# Designing a minibinder for a halobacterial PD(D/E)XK endonuclease domain

The target is a PD(D/E)XK endonuclease domain-containing protein from Halobacteria.

Target sequence: MSEDLFPSQERGRDASEWVAAQFSLERADGRDWCDLVNPRTGAKHEVKSARPDRRFRIWEDNHRSLTASDGQNVAWYDFVILSSGSTPEPLDHRRMKPATVTQLVKDRGGWNRAGHSKRDGRQHKLPVSEVF

Starting binder sequence: NPDYAYENLLDRLAEAGDAEAVAQLFVEFFARYPGKSRGGPFLVVFRIMVSDDDEDDDDDYPPEFRAQVREALRRNRDKFPPELQALIDQ

Predicted structure:
Amino acid sequence: MSEDLFPSQERGRDASEWVAAQFSLERADGRDWCDLVNPRTGAKHEVKSARPDRRFRIWEDNHRSLTASDGQNVAWYDFVILSSGSTPEPLDHRRMKPATVTQLVKDRGGWNRAGHSKRDGRQHKLPVSEVF
Amino acid sequence: NPDYAYENLLDRLAEAGDAEAVAQLFVEFFARYPGKSRGGPFLVVFRIMVSDDDEDDDDDYPPEFRAQVREALRRNRDKFPPELQALIDQ
């Protein structure tokens, strides 16, 4: 018997699976910091999902890793808008370089401490409208 | 862009736990920029604050703080344009 996921966790899994299927990517090693890898090139992909009227959450530590990976071997963000409800549908997708996200974060005031989250570190929440 | 400056101010007020000041910041923003009640990045933050959505996992705005902000928004309801009053009333 598996435990139920929170809705946001289910959306994240569904988005990663959809991106993997759409672009022939594979799940990264379970201990890896990124979501997917291109098996032909080694390129690393971080998948972010959000409902249409919400924001993508970007963690600074993952962002640093993705940026460093892009300097060594191509890396990408894959942003996915998913519909709300019991059967989420991918509504849109945009691929974006880590450097472009760096500039968006800087233009919006930089990285902020997460409040009392379960995860230490800094984050930035990008509205869907800033990506799309 | 005023949206970003106001988001940063809101985050500092939220960090301090000052729900009434957050509500007043929303009142000020939408009075000063009335067209933005129909769209924009700061309206996204407003929608998050008024939402009682159990899907919300926003660690910067804990559920108890968001509840305090919702009450402060209700107290200041009449200071908002009608479309935002409707959101507060839900």
């Amino acid at each position: 018997m598996s435990e139920d996921l929170f809705p946001s966790q289910e959306r994240g899994r569904d988005a990663s699976e959809w991106v993997a299927a759409q672009f022939s990517l594979e799940r990264a090693d379970g201990r890896d910091w990124c979501d997917l890898v291109n098996p032909r090139t080694g390129a690393k992909h971080e998948v972010k999902s959000a409902r249409p009227d919400r924001r993508f959450r970007i963690w600074e530590d993952n962002h640093r890793s993705l940026t460093a990976s892009d300097g060594q071997n191509v890396a990408w963000y894959d942003f996915v808008i998913l519909s709300s409800g019991s059967t989420p549908e991918p509504l849109d997708h945009r691929r974006m370089k880590p450097a472009t996200v760096t500039q968006l974060v800087k233009d919006r005031g930089g990285w902020n401490r997460a409040g009392h989250s379960k995860r230490d570190g800094r984050q930035h929440k990008l509205p869907v409208s800033e990506v799309f | 862009n005023p949206d970003y400056a106001y988001e940063n101010l809101l985050d500092r007020l939220a960090e301090a736990g000052d729900a009434e000041a957050v509500a007043q910041l929303f009142v000020e923003f939408f009075a000063r920029y009335p067209g933005k009640s129909r769209g924009g990045p700061f309206l996204v933050v407003f929608r998050i604050m008024v939402s009682d959505d159990d899907e919300d996992d926003d660690d910067d705005y804990p559920p108890e703080f968001r509840a305090q902000v919702r009450e402060a928004l209700r107290r200041n309801r009449d200071k908002f344009p009608p479309e935002l009053q409707a959101l507060i009333d839900q």

Every structure and every change in binding here is predicted, not measured.

## Design 1

What does I48->E + E55->K do to binding?

Result: It weakens predicted binding.

In the parent sequence, binder I48 rests against target R55, while binder E55 forms salt bridges with target R11 and R51. Lysine beside those arginines probably turns attraction into repulsion, but the mutant has no reliable pose, and either mutation could be responsible.

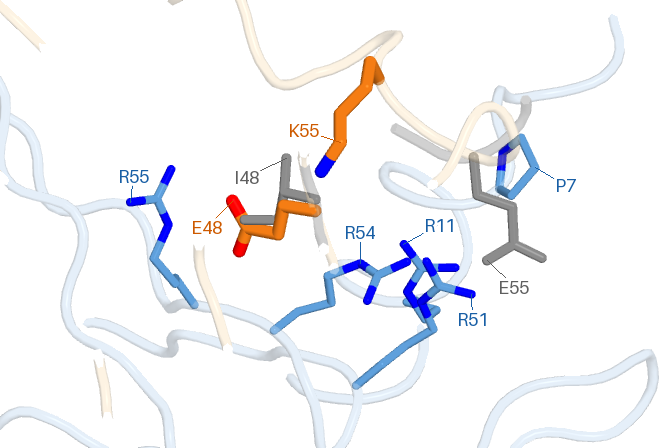
I48->E + E55->K overlaid on the parent pose near target R11, R51 and R55, with old side chains gray, new ones orange and target residues blue. Each close-up shows one of several predicted models, with close polar atoms joined by dashes; the text follows the consensus of the predictions, so the two can differ.

## Design 2

Quick check on E15->L + D59->Q + D60->G: gain, loss or wash?

Result: A large predicted gain.

On the binder's first helix, L15 meets target G115, where glutamate had no lasting contact. In the binder's loop, Q59 lies against target R54 and hydrogen-bonds with target R55, while G60 gives up a salt bridge to target K125. Closer fit may outweigh the lost charge pair. All three mutations enter the parent sequence.

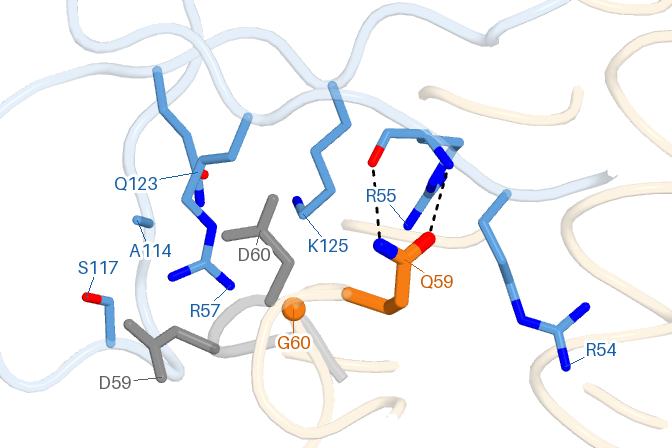
D59->Q + D60->G near target R54, R55, R57 and K125.

## Design 3

Does binding rise after E7->D?

Result: Yes, it is predicted to rise.

Shortening this helix side chain switches its salt bridge from target R108 to R55. Binder N8 also gains a hydrogen bond to the backbone of target G109, suggesting a better-seated helix. D7 joins the parent sequence.

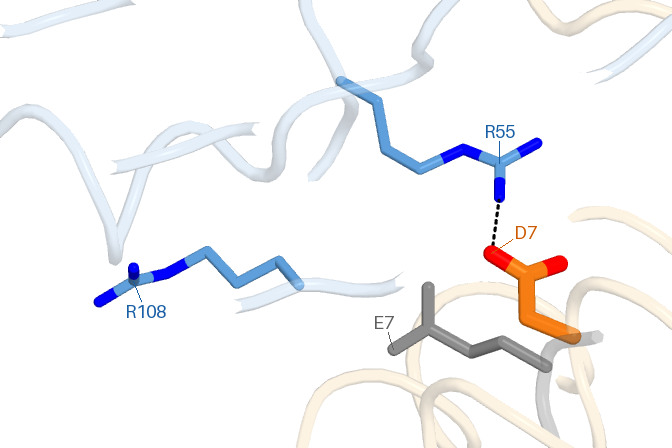
E7->D with target R55 and R108.

## Design 4

What happens to binding with Y61->F?

Result: Predicted binding weakens.

Binder Y61 makes a backbone hydrogen bond with target H116, whereas phenylalanine only grazes target R55 and K125. Removing the hydroxyl may reposition the loop. The tyrosine stays.

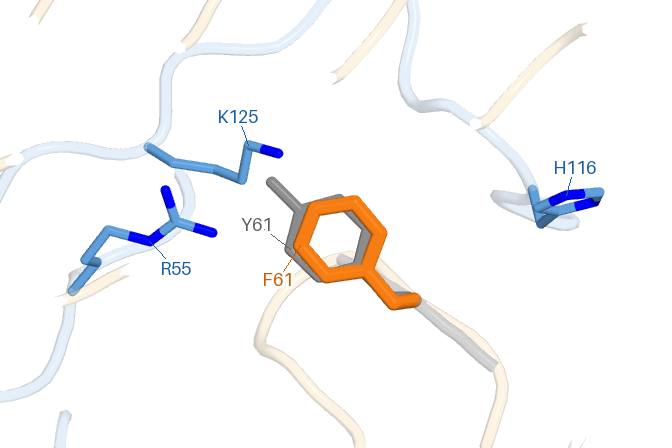
Y61->F with target R55, H116 and K125.

## Design 5

Is E55->D + D57->M + Q59->F a gain, a loss or a wash?

Result: A large predicted loss.

In the parent's loop, E55 pairs with target R11 and R51, D57 hydrogen-bonds to target S8, and Q59 to target R55. A shorter acid and two nonpolar residues plausibly disrupt this polar network, though no dependable pose emerges to show how.

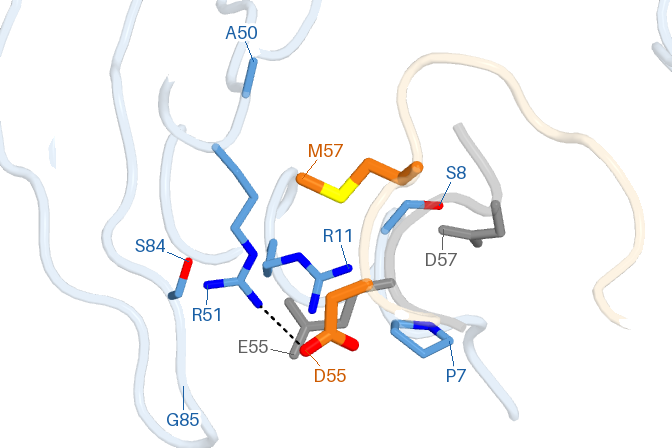
E55->D + D57->M near target S8, R11 and R51.

## Design 6

Does Q59->D raise binding?

Result: No, predicted binding falls sharply.

Aspartate forms salt bridges with target R54 and R55, but loses glutamine's packing on R54 and its backbone-mediated hydrogen bonds with R55. Binder E55 also stops packing against target R51. Even among arginines, a well-fitted neutral residue can apparently beat an acid, so Q59 remains.

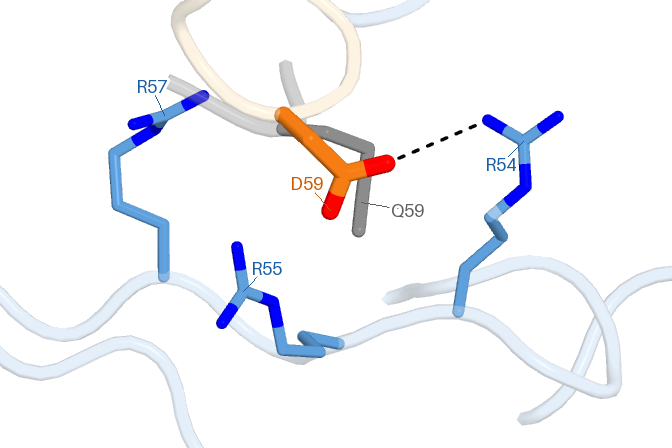
Q59->D with target R54, R55 and R57.

## Design 7

What does S51->G do to binding?

Result: It greatly weakens predicted binding.

Binder S51 only brushes target R54, so its contacts do not explain the loss. Glycine might make the loop too flexible, but there is no trustworthy pose to confirm this.

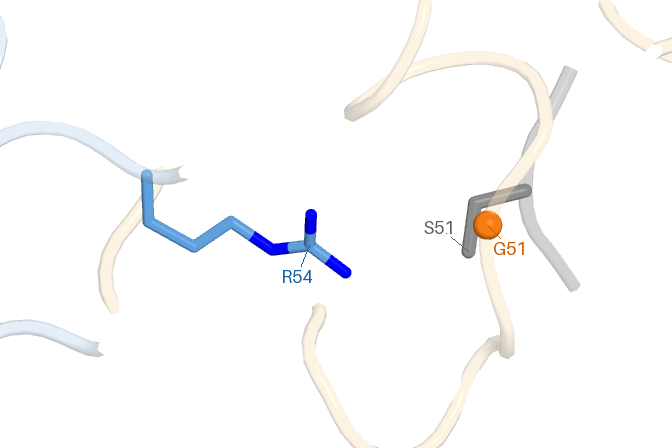
S51->G beside target R54.

## Design 8

Quick check on L9->E + L10->V: gain, loss or wash?

Result: A predicted gain.

Neither helix position holds a target contact before or after. Nearby, however, binder D7 gains a salt bridge to target K125, and binder D11 a hydrogen bond to target N112. The effect is probably indirect, through a shift in the helix. Both mutations pass into the parent sequence.

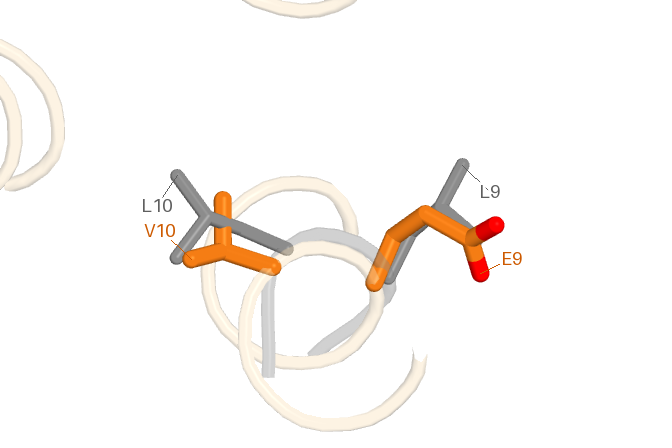
L9->E + L10->V, with no target residue close enough to draw.

## Design 9

Does binding rise after N8->D + L15->K + D56->Q?

Result: No, it is predicted to fall steeply.

Binder position 8 loses its hydrogen bonds with target G109 and N112. K15 still touches target G115, but lacks leucine's backbone bond there and its packing on target A114. Q56 gives up salt bridges to target R51 and R54. Any of these losses could contribute.

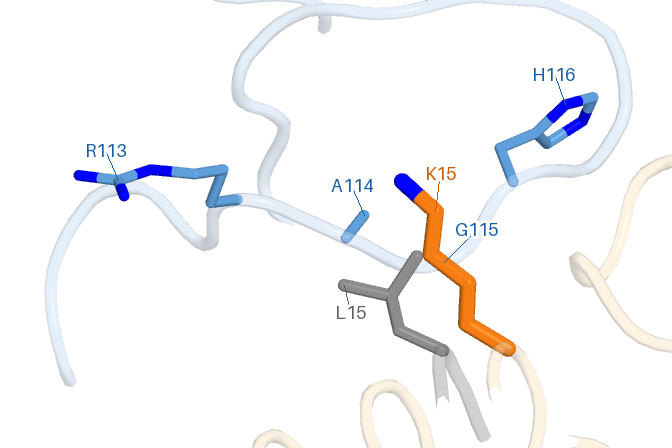
L15->K near target A114, G115 and H116.

## Design 10

How does Y4->Q + N8->Q + E55->Y affect binding?

Result: Predicted binding becomes much weaker.

Binder Q4 stays against target R108 and bonds to its backbone, but loses tyrosine's contacts with target P127 and E130. Q8 drops asparagine's hydrogen bonds. Y55 lies against target P7, R11 and R51 but cannot form salt bridges, and the added packing seems poor compensation.

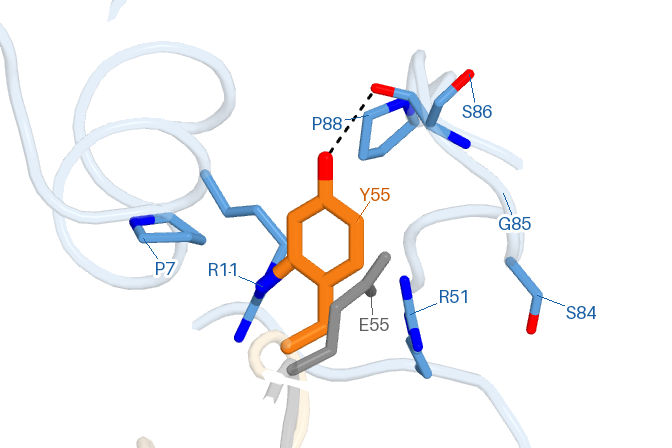
E55->Y near target P7, R11 and R51.

## Design 11

Gain, loss or wash for Y4->F + R47->V + Y61->N?

Result: A large predicted loss.

The parent's Y4 hydrogen-bonds to target E130 and its Y61 to target K125, while its R47 hardly meets the target. Losing both tyrosine hydroxyls is a plausible cause, but the mutant's placement is uncertain and no mutation is isolated.

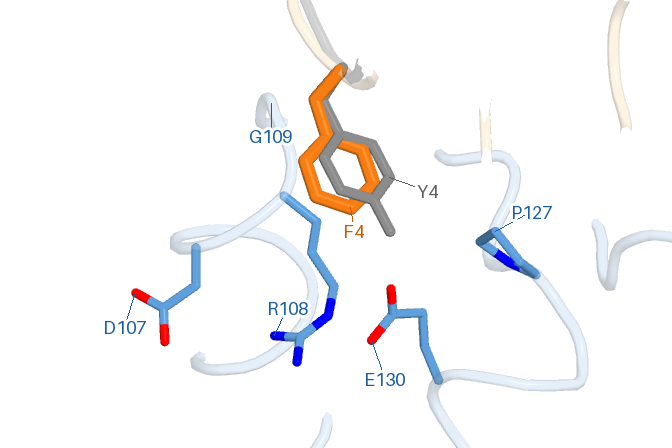
Y4->F overlaid on the parent pose near target R108, P127 and E130.

## Design 12

Does I48->T + D58->Y + Q59->L raise binding?

Result: No, predicted binding drops sharply.

Binder I48 rests on target R54 and R55, D58 pairs with target R11, and Q59 bonds with target R55. The mutations remove bulk, charge and an amide, respectively. With no credible pose, their effects cannot be separated.

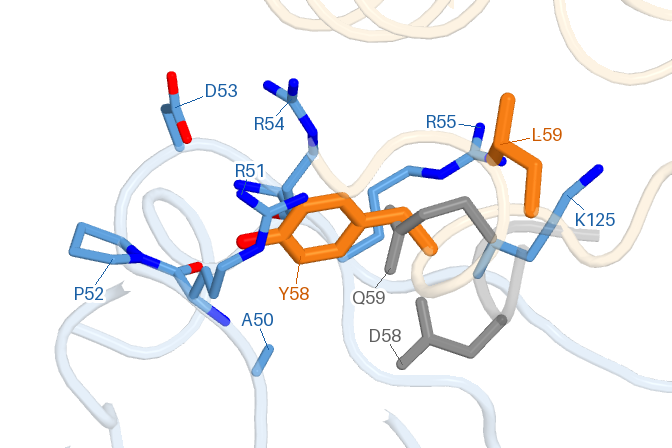
D58->Y + Q59->L overlaid on the parent pose near target R51, R54 and R55.

## Design 13

What does D11->F + P62->M do to binding?

Result: It severely weakens predicted binding.

Binder D11 hydrogen-bonds to target N112 and pairs with target K125, and phenylalanine's ring can replace neither bond. Binder P62 leans on target H116 and may also stiffen the loop. Either loss could matter, and the mutant's position is unresolved.

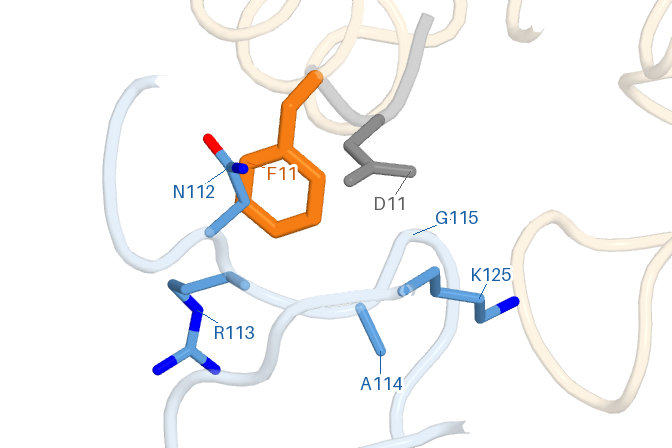
D11->F near target N112, A114 and K125.

## Design 14

Quick check on V45->I + E55->K + G60->S: gain, loss or wash?

Result: A large predicted loss.

Binder position 45 remains marginal, and S60 adds contacts with target R57 and K125. K55 keeps a backbone bond to target R11 but loses both salt bridges, while binder Q59 stops packing on target R54. Charge reversal is the likeliest culprit, as in design 1, though it is never tested alone.

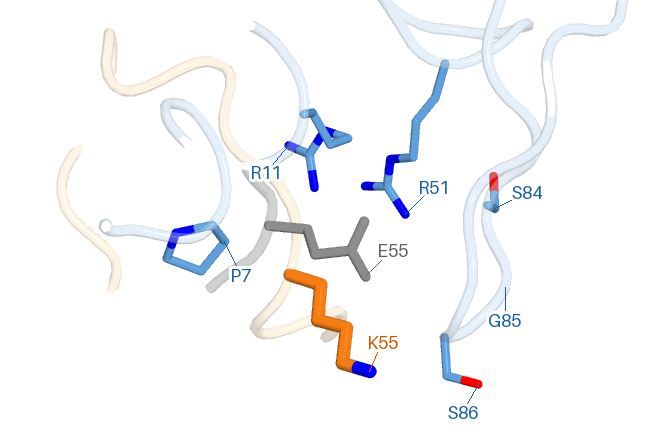
E55->K near target R11 and R51.

## Design 15

Does binding rise after L15->F + G60->D?

Result: No, it is predicted to fall a long way.

Binder F15 touches target G115 but loses the backbone bond and the packing on target A114. D60 gains salt bridges to target R57 and K125, yet binder Y4, I48 and Q59 each lose a packing contact. The larger side chains may push the interface out of alignment.

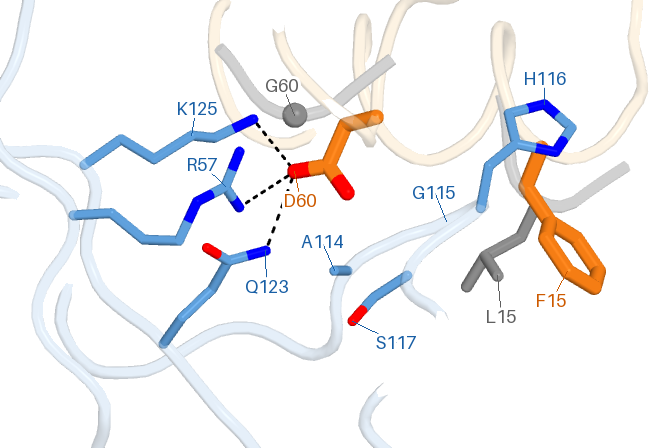
L15->F + G60->D near target R57, A114, G115 and K125.

## Design 16

What does N8->V do to binding?

Result: Nothing notable; predicted binding holds about steady.

Valine packs against target G109 and N112 in place of asparagine's hydrogen bonds. Binder Y4 gains packing on target E130, while binder D7 and D11 each lose a polar contact. These changes seem to cancel, and the parent sequence keeps N8.

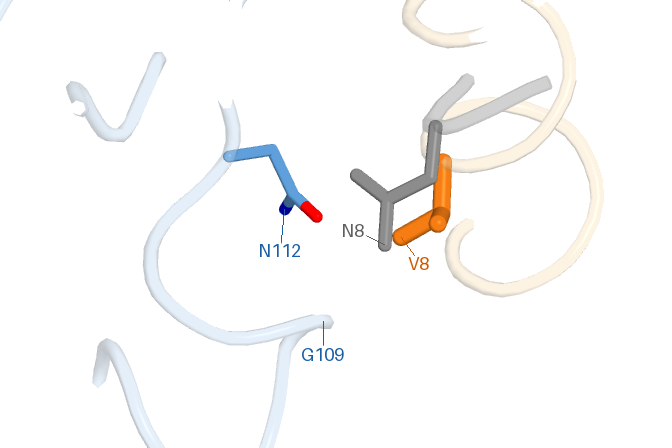
N8->V with target G109 and N112.

## Design 17

Is N8->F + V45->I + Y61->M a gain, a loss or a wash?

Result: A large predicted loss.

Phenylalanine may be too bulky beside target G109 and N112, where valine fits. Methionine cannot replace binder Y61's hydrogen bond to target K125, and binder V45 only skims target R55. Without a reliable pose, these explanations remain tentative.

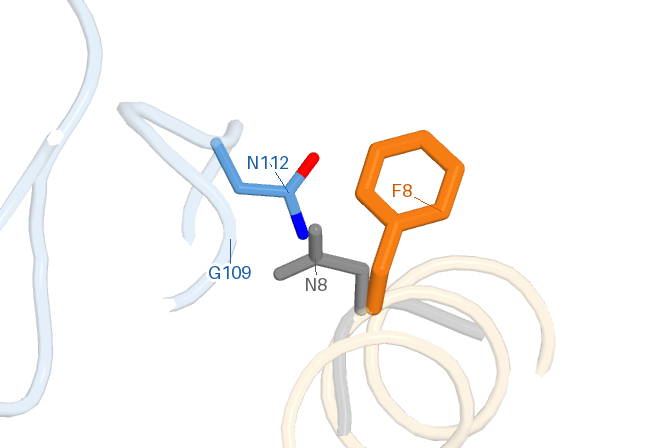
N8->F overlaid on the parent pose near target G109 and N112.

## What the target wants from a binder

Design 8 is the best overall, carrying E7->D + L9->E + L10->V + E15->L + D59->Q + D60->G. It is predicted to bind far better than the starting binder, with a confidently modelled interface.

Final binder sequence: NPDYAYDNEVDRLALAGDAEAVAQLFVEFFARYPGKSRGGPFLVVFRIMVSDDDEDDDQGYPPEFRAQVREALRRNRDKFPPELQALIDQ

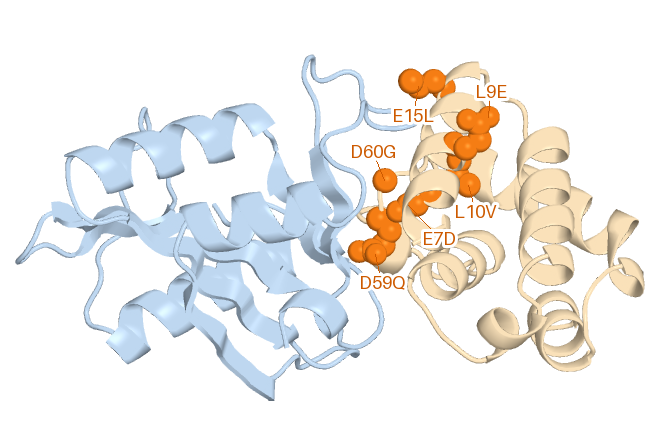
The final complex, with the target pale blue, the binder pale orange and side chains that differ from the start as orange spheres.

On the binder's first helix, the predictions favor tyrosine at 4 against target R108, P127 and E130, and short acids at 7 and 11 near target K125. Position 8 accepts compact asparagine or valine, and leucine at 15 suits target A114 and G115. On the fourth helix, nonpolar V44 and I48 rest against target R55.

In the binder's loop, the predictions favor acids at 53, 55, 56 and 58, which together face target R11, R51 and R54. They also favor neutral glutamine at 59, serine at 51 and tyrosine at 61, with G60 and P62 retained.

The clearest mutations to avoid, each predicted to hurt on its own, are S51->G, Q59->D and Y61->F. Lysine at binder position 55 and large aromatics at 8, 11 or 15 look unfavorable too, though only in combinations. This arginine-rich surface appears to reward negative charge only where it preserves close packing and backbone hydrogen bonds.